A minibinder against the helical surface of ParE

The binder covers a surface of the Prosthecobacter plasmid stabilization system protein ParE formed by two helices and their connecting loop. Nonpolar side chains and a tyrosine lie among several acidic residues and a lysine.

Target sequence: MGAQVLILPLALADLEEAAEFYDEQEPGLGIEVYAFLKQCLLSLRQTAGLHRQKRGIYRYVVLGRFPYYSVYYRLEAGIALIAAVIDNRRDPQFNEDLLKSRF

Starting binder, 73 residues: SPEEQKEREAIELVKSVLESSKDDGIDEMKIIIKLLVRKIKVPPKIKDKQAGIVKNFLKNSSELLELFEKLMQ

The predicted pose of the binder on its target:
């Protein structure tokens, strides 16, 4: 009854980049950001398919402790394929170009 | 005490991250180890306890254990 979650390599790199960003501000905060975002990604086991989508690409806007990210995924055969974890605070054109390269 | 609570929370974070990651691939584990080391190095008071937990978790992977020890230097 739910979905499996698969974090694709470039999305894993996005998680590392997010964690590095916070480690630069406060050493040791990166693992907390990583754990938080990982739990958000795993919540898609329950919620995959319920978010807004455009041409088969779903966008989950993260809420909570670090509410600055959107998770972009495809849902295929019961698997949420996590393709990007985007910092919404970055330049919109940069984010649009990044997403074009991933989809 | 507030200090004892912070120590307990730091140790529980390490345990929780490792437990939730036990089935993850080696590339994700390398990222987790790197981030954990940065956390472990911050509070020197409980550093040996956190390091011990990580070493015990990694005891069956010489590659990951070597990475952890290198980063802890």

The binder meets this surface mainly through its second helix. All structures and outcomes here come from computation, not experiment. Every mutation is in the binder, and each trial is built on and compared with the best design so far.

1. Ser20→Trp/Leu35→Met/Val42→Phe changes a first-helix serine grazing target Lys38, a second-helix leucine against target Ala19, Gly30, Ile31 and Tyr34, and a loop valine on target Pro27. After these mutations, the binder is predicted to bind more loosely. Trp20 reaches target Ala35, Lys38, Gln39 and Leu42, and Phe42 keeps the proline contact, but Met35 loses the glycine. Salt bridges to target Glu16 and Glu20 also disappear, perhaps outweighing the new packing.

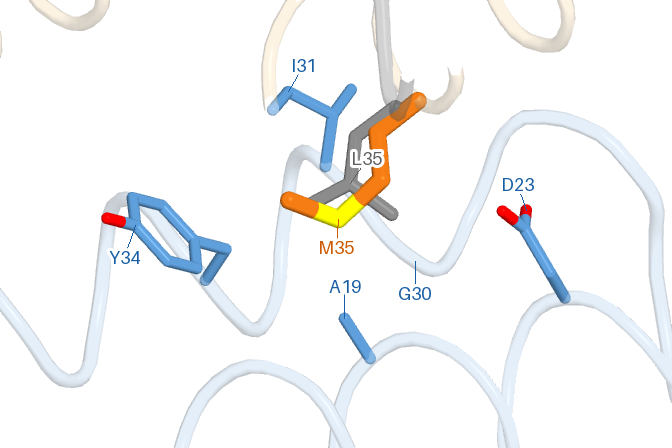
Leu35→Met, with the old side chain gray, the new one orange, and target residues including Ala19, Ile31 and Tyr34 blue. Only one of the repeated predictions is pictured each time, with dashes for its possible hydrogen bonds; some don't hold up in repeat predictions, and the text doesn't count them.

2. Ser21→Asp/Leu35→Met/Val42→Leu alters the same leucine and valine, plus another first-helix serine grazing target Lys38. The calculations flag a large possible loss of affinity. No reliable binding arrangement emerges, so contacts cannot explain it, though flexible methionine may fit the nonpolar patch less well than leucine.

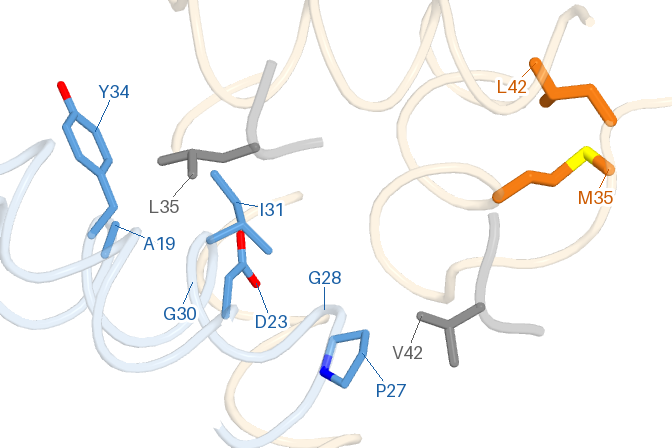
Leu35→Met/Val42→Leu, overlaid on the earlier pose, with target Ala19, Pro27 and Tyr34.

3. Asp24→Tyr/Ile32→Phe replaces a loop aspartate salt-bridged to target Lys38 and a second-helix isoleucine against target Tyr34. Modelling indicates that the pair strongly disfavors complex formation. The binder cannot be placed with confidence; either aromatic ring may be too bulky.

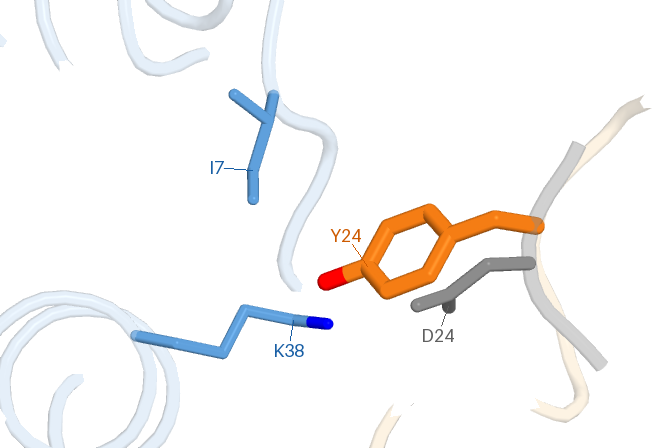
Asp24→Tyr, overlaid on the earlier pose, with target Ile7 and Lys38.

4. Asp24→Glu/Asp27→Ala lengthens that loop aspartate and removes a second-helix carboxylate that brushes target Leu12. In predicted binding, this is a large step backward. Glu24 meets target Ile7 instead of Lys38, while Ala27 remains peripheral. Binder Lys6 and Leu13 gain contacts with target Glu32 and Tyr34, respectively, but binder Val17 and Leu36 leave target Ile31, suggesting a shift away from the nonpolar patch.

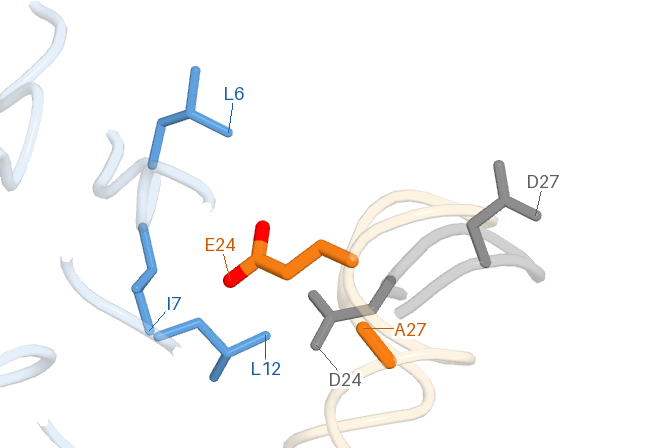
Asp24→Glu/Asp27→Ala, with the old binder overlaid on the new pose, and target Leu6, Ile7 and Leu12.

5. Ile31→Leu/Leu35→Gln/Leu36→Ala changes the second helix, where Ile31 touches target Leu12 and Glu16 and both leucines touch target Ile31. The computed verdict is strongly destabilizing for binding. No dependable pose results, plausibly because polar glutamine and small alanine cover nonpolar surface poorly.

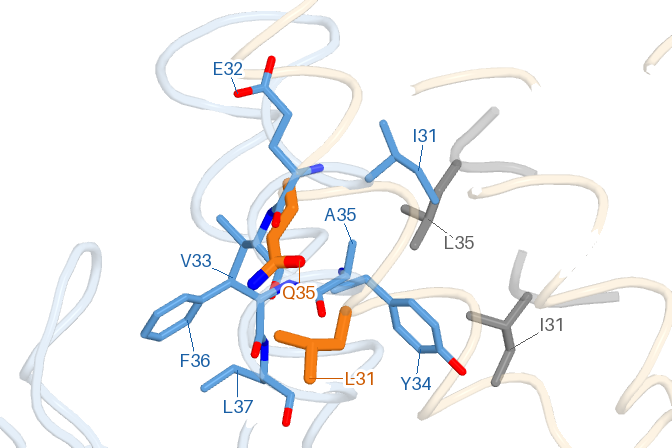
Ile31→Leu/Leu35→Gln, overlaid on the earlier pose, with target Ile31, Glu32 and Tyr34.

6. Leu13→Tyr/Ser20→Trp/Lys34→Ala enlarges first-helix residues that skim the target, the leucine at Ile31 and Glu32 and the serine at Lys38, and replaces a second-helix lysine paired with target Glu16. Afterward, the binder is expected to bind far more loosely. Its placement is uncertain, and losing the salt bridge may contribute.

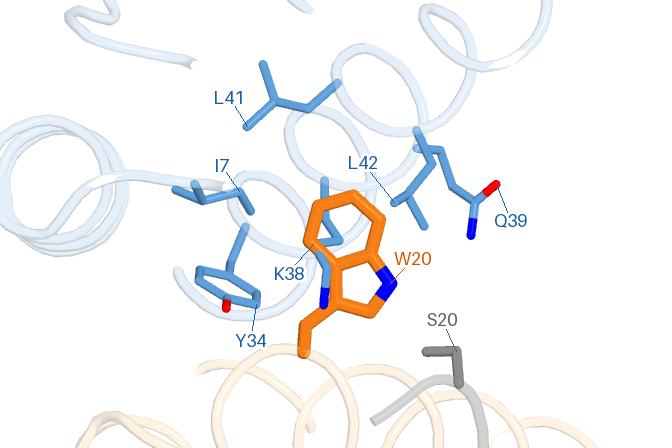
Ser20→Trp, overlaid on the earlier pose, with target Lys38, Gln39 and Leu42.

7. Leu13→Tyr/Lys34→Asn repeats the tyrosine and puts a neutral amide opposite target Glu16. The prediction flags a possible steep drop in affinity, with no settled pose. Tryptophan is absent this time, so the tyrosine, the missing lysine or both seem sufficient.

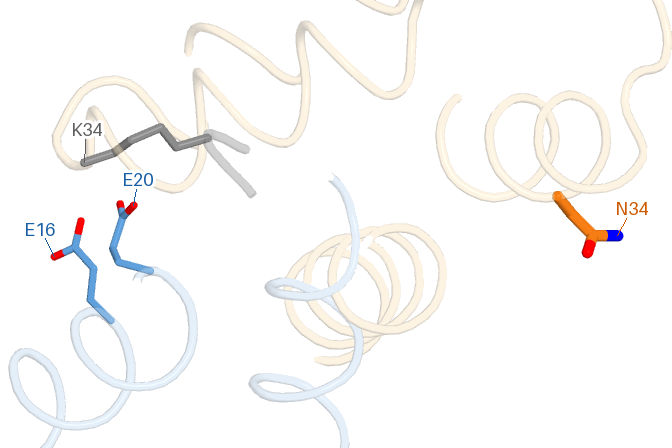
Lys34→Asn, overlaid on the earlier pose, with target Glu16 and Glu20.

8. Ile31→Arg/Arg38→Gln replaces the isoleucine against target Leu12 and Glu16 and a second-helix arginine bridging to target Glu20 and Asp23. Calculations indicate that complex formation is strongly disfavored. No clear interface forms in the model; charge at a packing position and lost salt bridges are both possible causes.

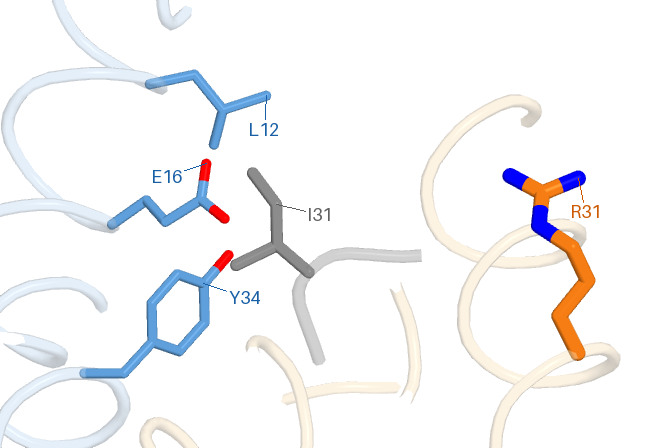
Ile31→Arg, overlaid on the earlier pose, with target Leu12, Glu16 and Tyr34.

9. Ile31→Asp/Arg38→Gln/Val42→Phe alters the same two positions and the valine on target Pro27. In modelled binding, it falls far behind the best design so far. The pose is unresolved, but aspartate would plausibly repel target Glu16 and cover target Leu12 poorly.

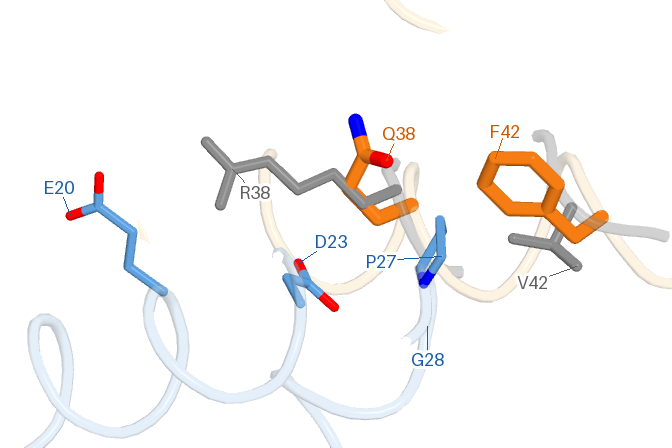
Arg38→Gln/Val42→Phe with target Glu20, Asp23 and Pro27.

10. Asp27→Ile/Lys34→Asn removes the acid near target Leu12 and the lysine paired with target Glu16. The predicted verdict is severe destabilization of the complex. No trustworthy contacts emerge, though the result fits a role for the salt bridge also removed in trials 6 and 7.

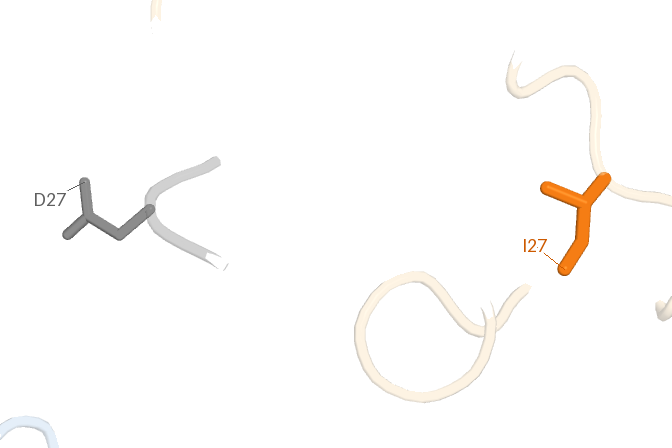
Asp27→Ile, overlaid on the earlier pose, with no target residue close enough to draw.

11. Leu13→Trp/Glu28→Ile/Leu36→Met changes two leucines near target Ile31 and a second-helix glutamate that rests on target Leu12 and Tyr34, hydrogen-bonds to that tyrosine and pairs with target Lys38. After these mutations, much looser binding is predicted. The binder finds no convincing position, perhaps because isoleucine can make neither polar interaction.

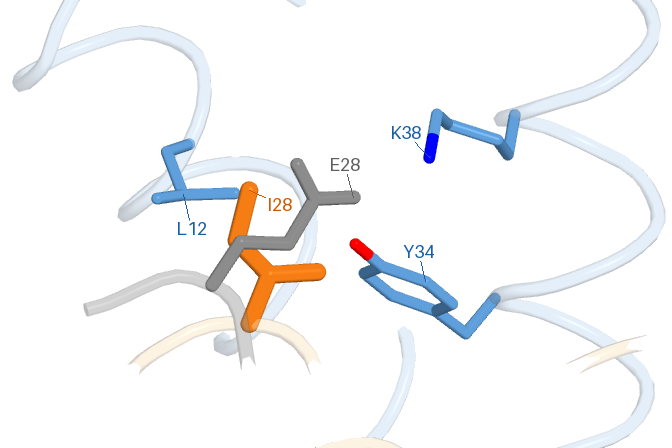
Glu28→Ile, overlaid on the earlier pose, with target Leu12, Tyr34 and Lys38.

12. Asp27→Asn/Leu36→Gln/Lys39→Gln substitutes amides for the acid near target Leu12, the leucine on target Ile31, and a second-helix lysine that lies across target Gly28 and Ile31 and pairs with target Glu32. Modelling flags a major possible loss of affinity. The geometry is uncertain; lost charges and reduced nonpolar cover may both matter.

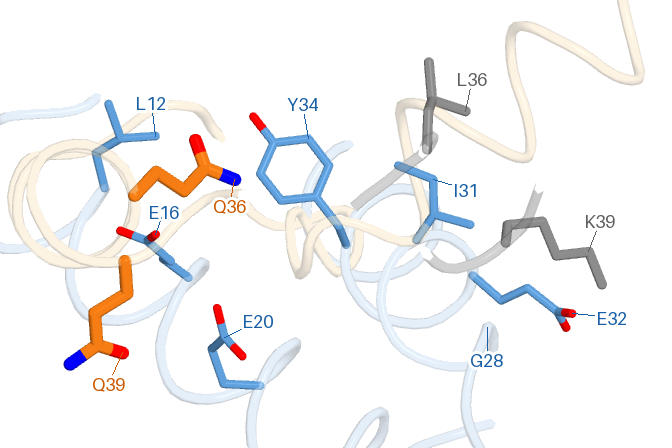
Leu36→Gln/Lys39→Gln, overlaid on the earlier pose, with target Gly28, Ile31 and Glu32.

13. Asp24→Ser/Asp27→Glu/Arg38→Lys changes the partner of target Lys38, the acid near target Leu12, and the arginine bridging to target Glu20 and Asp23. Calculations indicate that the set favors complex formation, and it is carried forward. Ser24 only grazes target Lys38, Glu27 stays peripheral, and binder Lys38 rests on target Asp23 without either salt bridge. Binder Leu13 gains packing against target Glu32. The helices may settle better, but the contacts do not clearly explain the gain, and no single mutation can be credited.

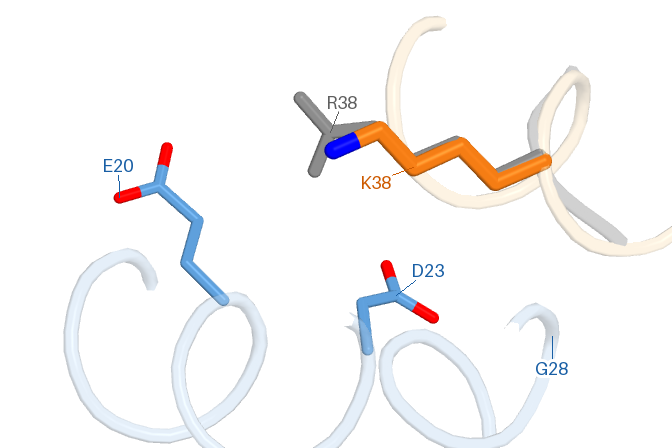
Arg38→Lys with target Glu20, Asp23 and Gly28.

14. Gln50→Asn/Ile53→Leu alters third-helix residues with no persistent target contact. In predicted binding, it improves on the best design so far, and both mutations are kept. Neither new residue engages the target steadily, so any effect is presumably indirect, perhaps through the binder's own packing.

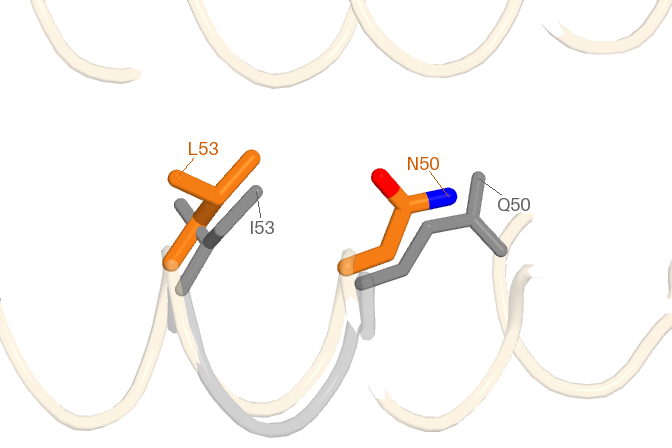
Gln50→Asn/Ile53→Leu, with no target residue close enough to draw.

15. Ile31→Asn/Leu36→Met replaces the isoleucine now touching target Leu12, Glu16 and Tyr34, and the leucine on target Ile31. The computed verdict is heavily destabilizing for binding, with no credible pose. Every variant replacing binder Ile31 fares badly, suggesting that both its shape and its nonpolar character matter, though it is never changed alone.

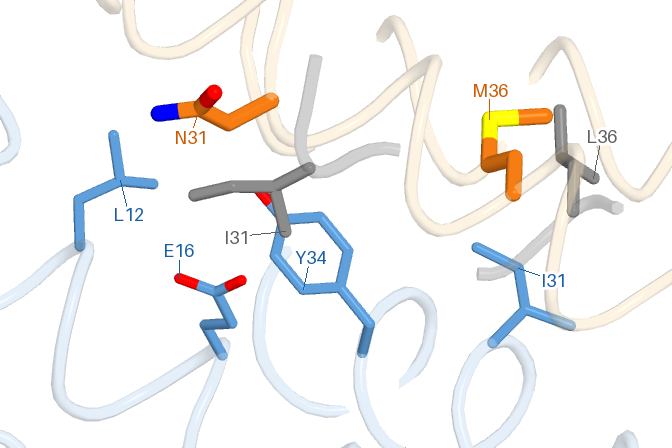
Ile31→Asn/Leu36→Met, overlaid on the earlier pose, with target Leu12, Ile31 and Tyr34.

16. Glu27→Ile/Leu36→Met/Lys38→Trp changes residues that respectively brush target Leu12, cover target Ile31 and lean on target Asp23. Afterward, the binder is expected to hold much more weakly. No contacts can be assigned reliably, but tryptophan may suit the acidic edge less well than lysine or arginine.

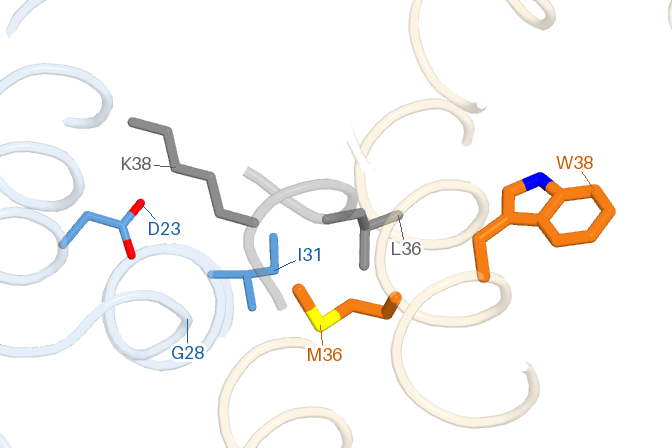
Leu36→Met/Lys38→Trp, overlaid on the earlier pose, with target Asp23, Gly28 and Ile31.

17. Glu28→Arg/Lys39→Arg reverses the charge facing target Tyr34 and Lys38 and enlarges the partner of target Glu32. The calculations flag a possible sharp fall in affinity. No well-defined complex appears, and repulsion between binder Arg28 and target Lys38 is a plausible cause.

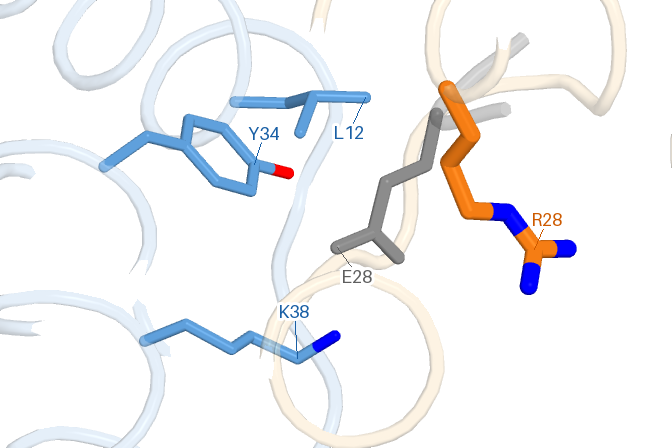
Glu28→Arg, overlaid on the earlier pose, with target Leu12, Tyr34 and Lys38.

18. Glu28→Arg/Leu35→Met combines that reversal with replacement of the leucine on target Ala19, Ile31 and Tyr34. Modelling indicates that the pair strongly disfavors association and leaves the pose undetermined. Each mutation appears in other unfavorable combinations, so repulsion, altered packing or both could be responsible.

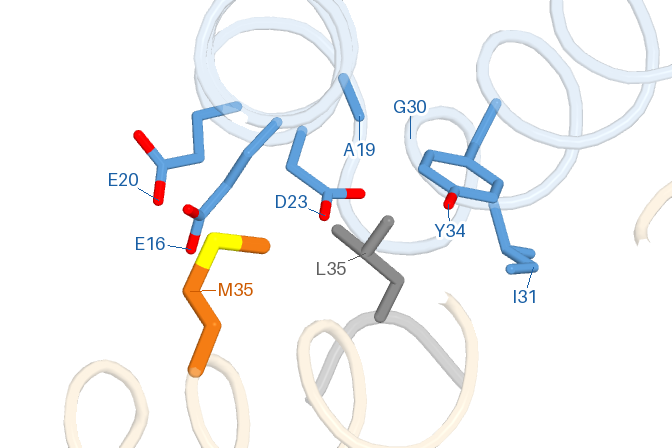
Leu35→Met, overlaid on the earlier pose, with target Ala19, Ile31 and Tyr34.

The best design overall comes from trial 14 and carries Asp24→Ser/Asp27→Glu/Arg38→Lys/Gln50→Asn/Ile53→Leu. It is predicted to bind better than the start. Its interface is modelled with moderate confidence and includes a hydrogen bond from binder Ser24 to target Lys38.

Final sequence: SPEEQKEREAIELVKSVLESSKDSGIEEMKIIIKLLVKKIKVPPKIKDKNAGLVKNFLKNSSELLELFEKLMQ

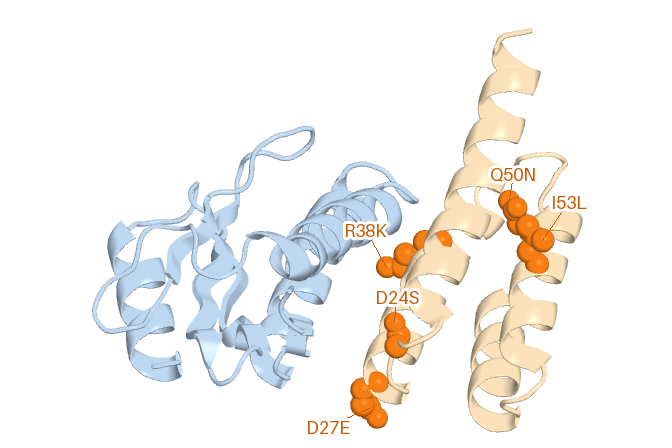
The final complex, with the target pale blue, the binder pale orange, and side chains differing from the start as orange spheres.

The predictions favor a binder with an aliphatic face: Ile31, Ile32, Leu35 and Leu36, helped by Val17, cover target Leu12, Ala19, Ile31 and Tyr34, while binder Val42 rests on target Pro27. Around this face they favor complementary charges, with binder Glu28 meeting target Tyr34 and Lys38, Lys34 meeting target Glu16, and Lys39 meeting target Glu32. The binder also seems best with a small polar residue at 24, an acid at 27 and a positive side chain at 38, although salt bridges from 24 and 38 appear dispensable.

Because mutations always come in combination, these preferences are inferences. On that evidence, the predictions favor conservative changes at the rim and away from the interface. They disfavor polar or reshaped side chains on the aliphatic face, added aromatic bulk, and loss or reversal of charge at binder positions 28, 34 and 39.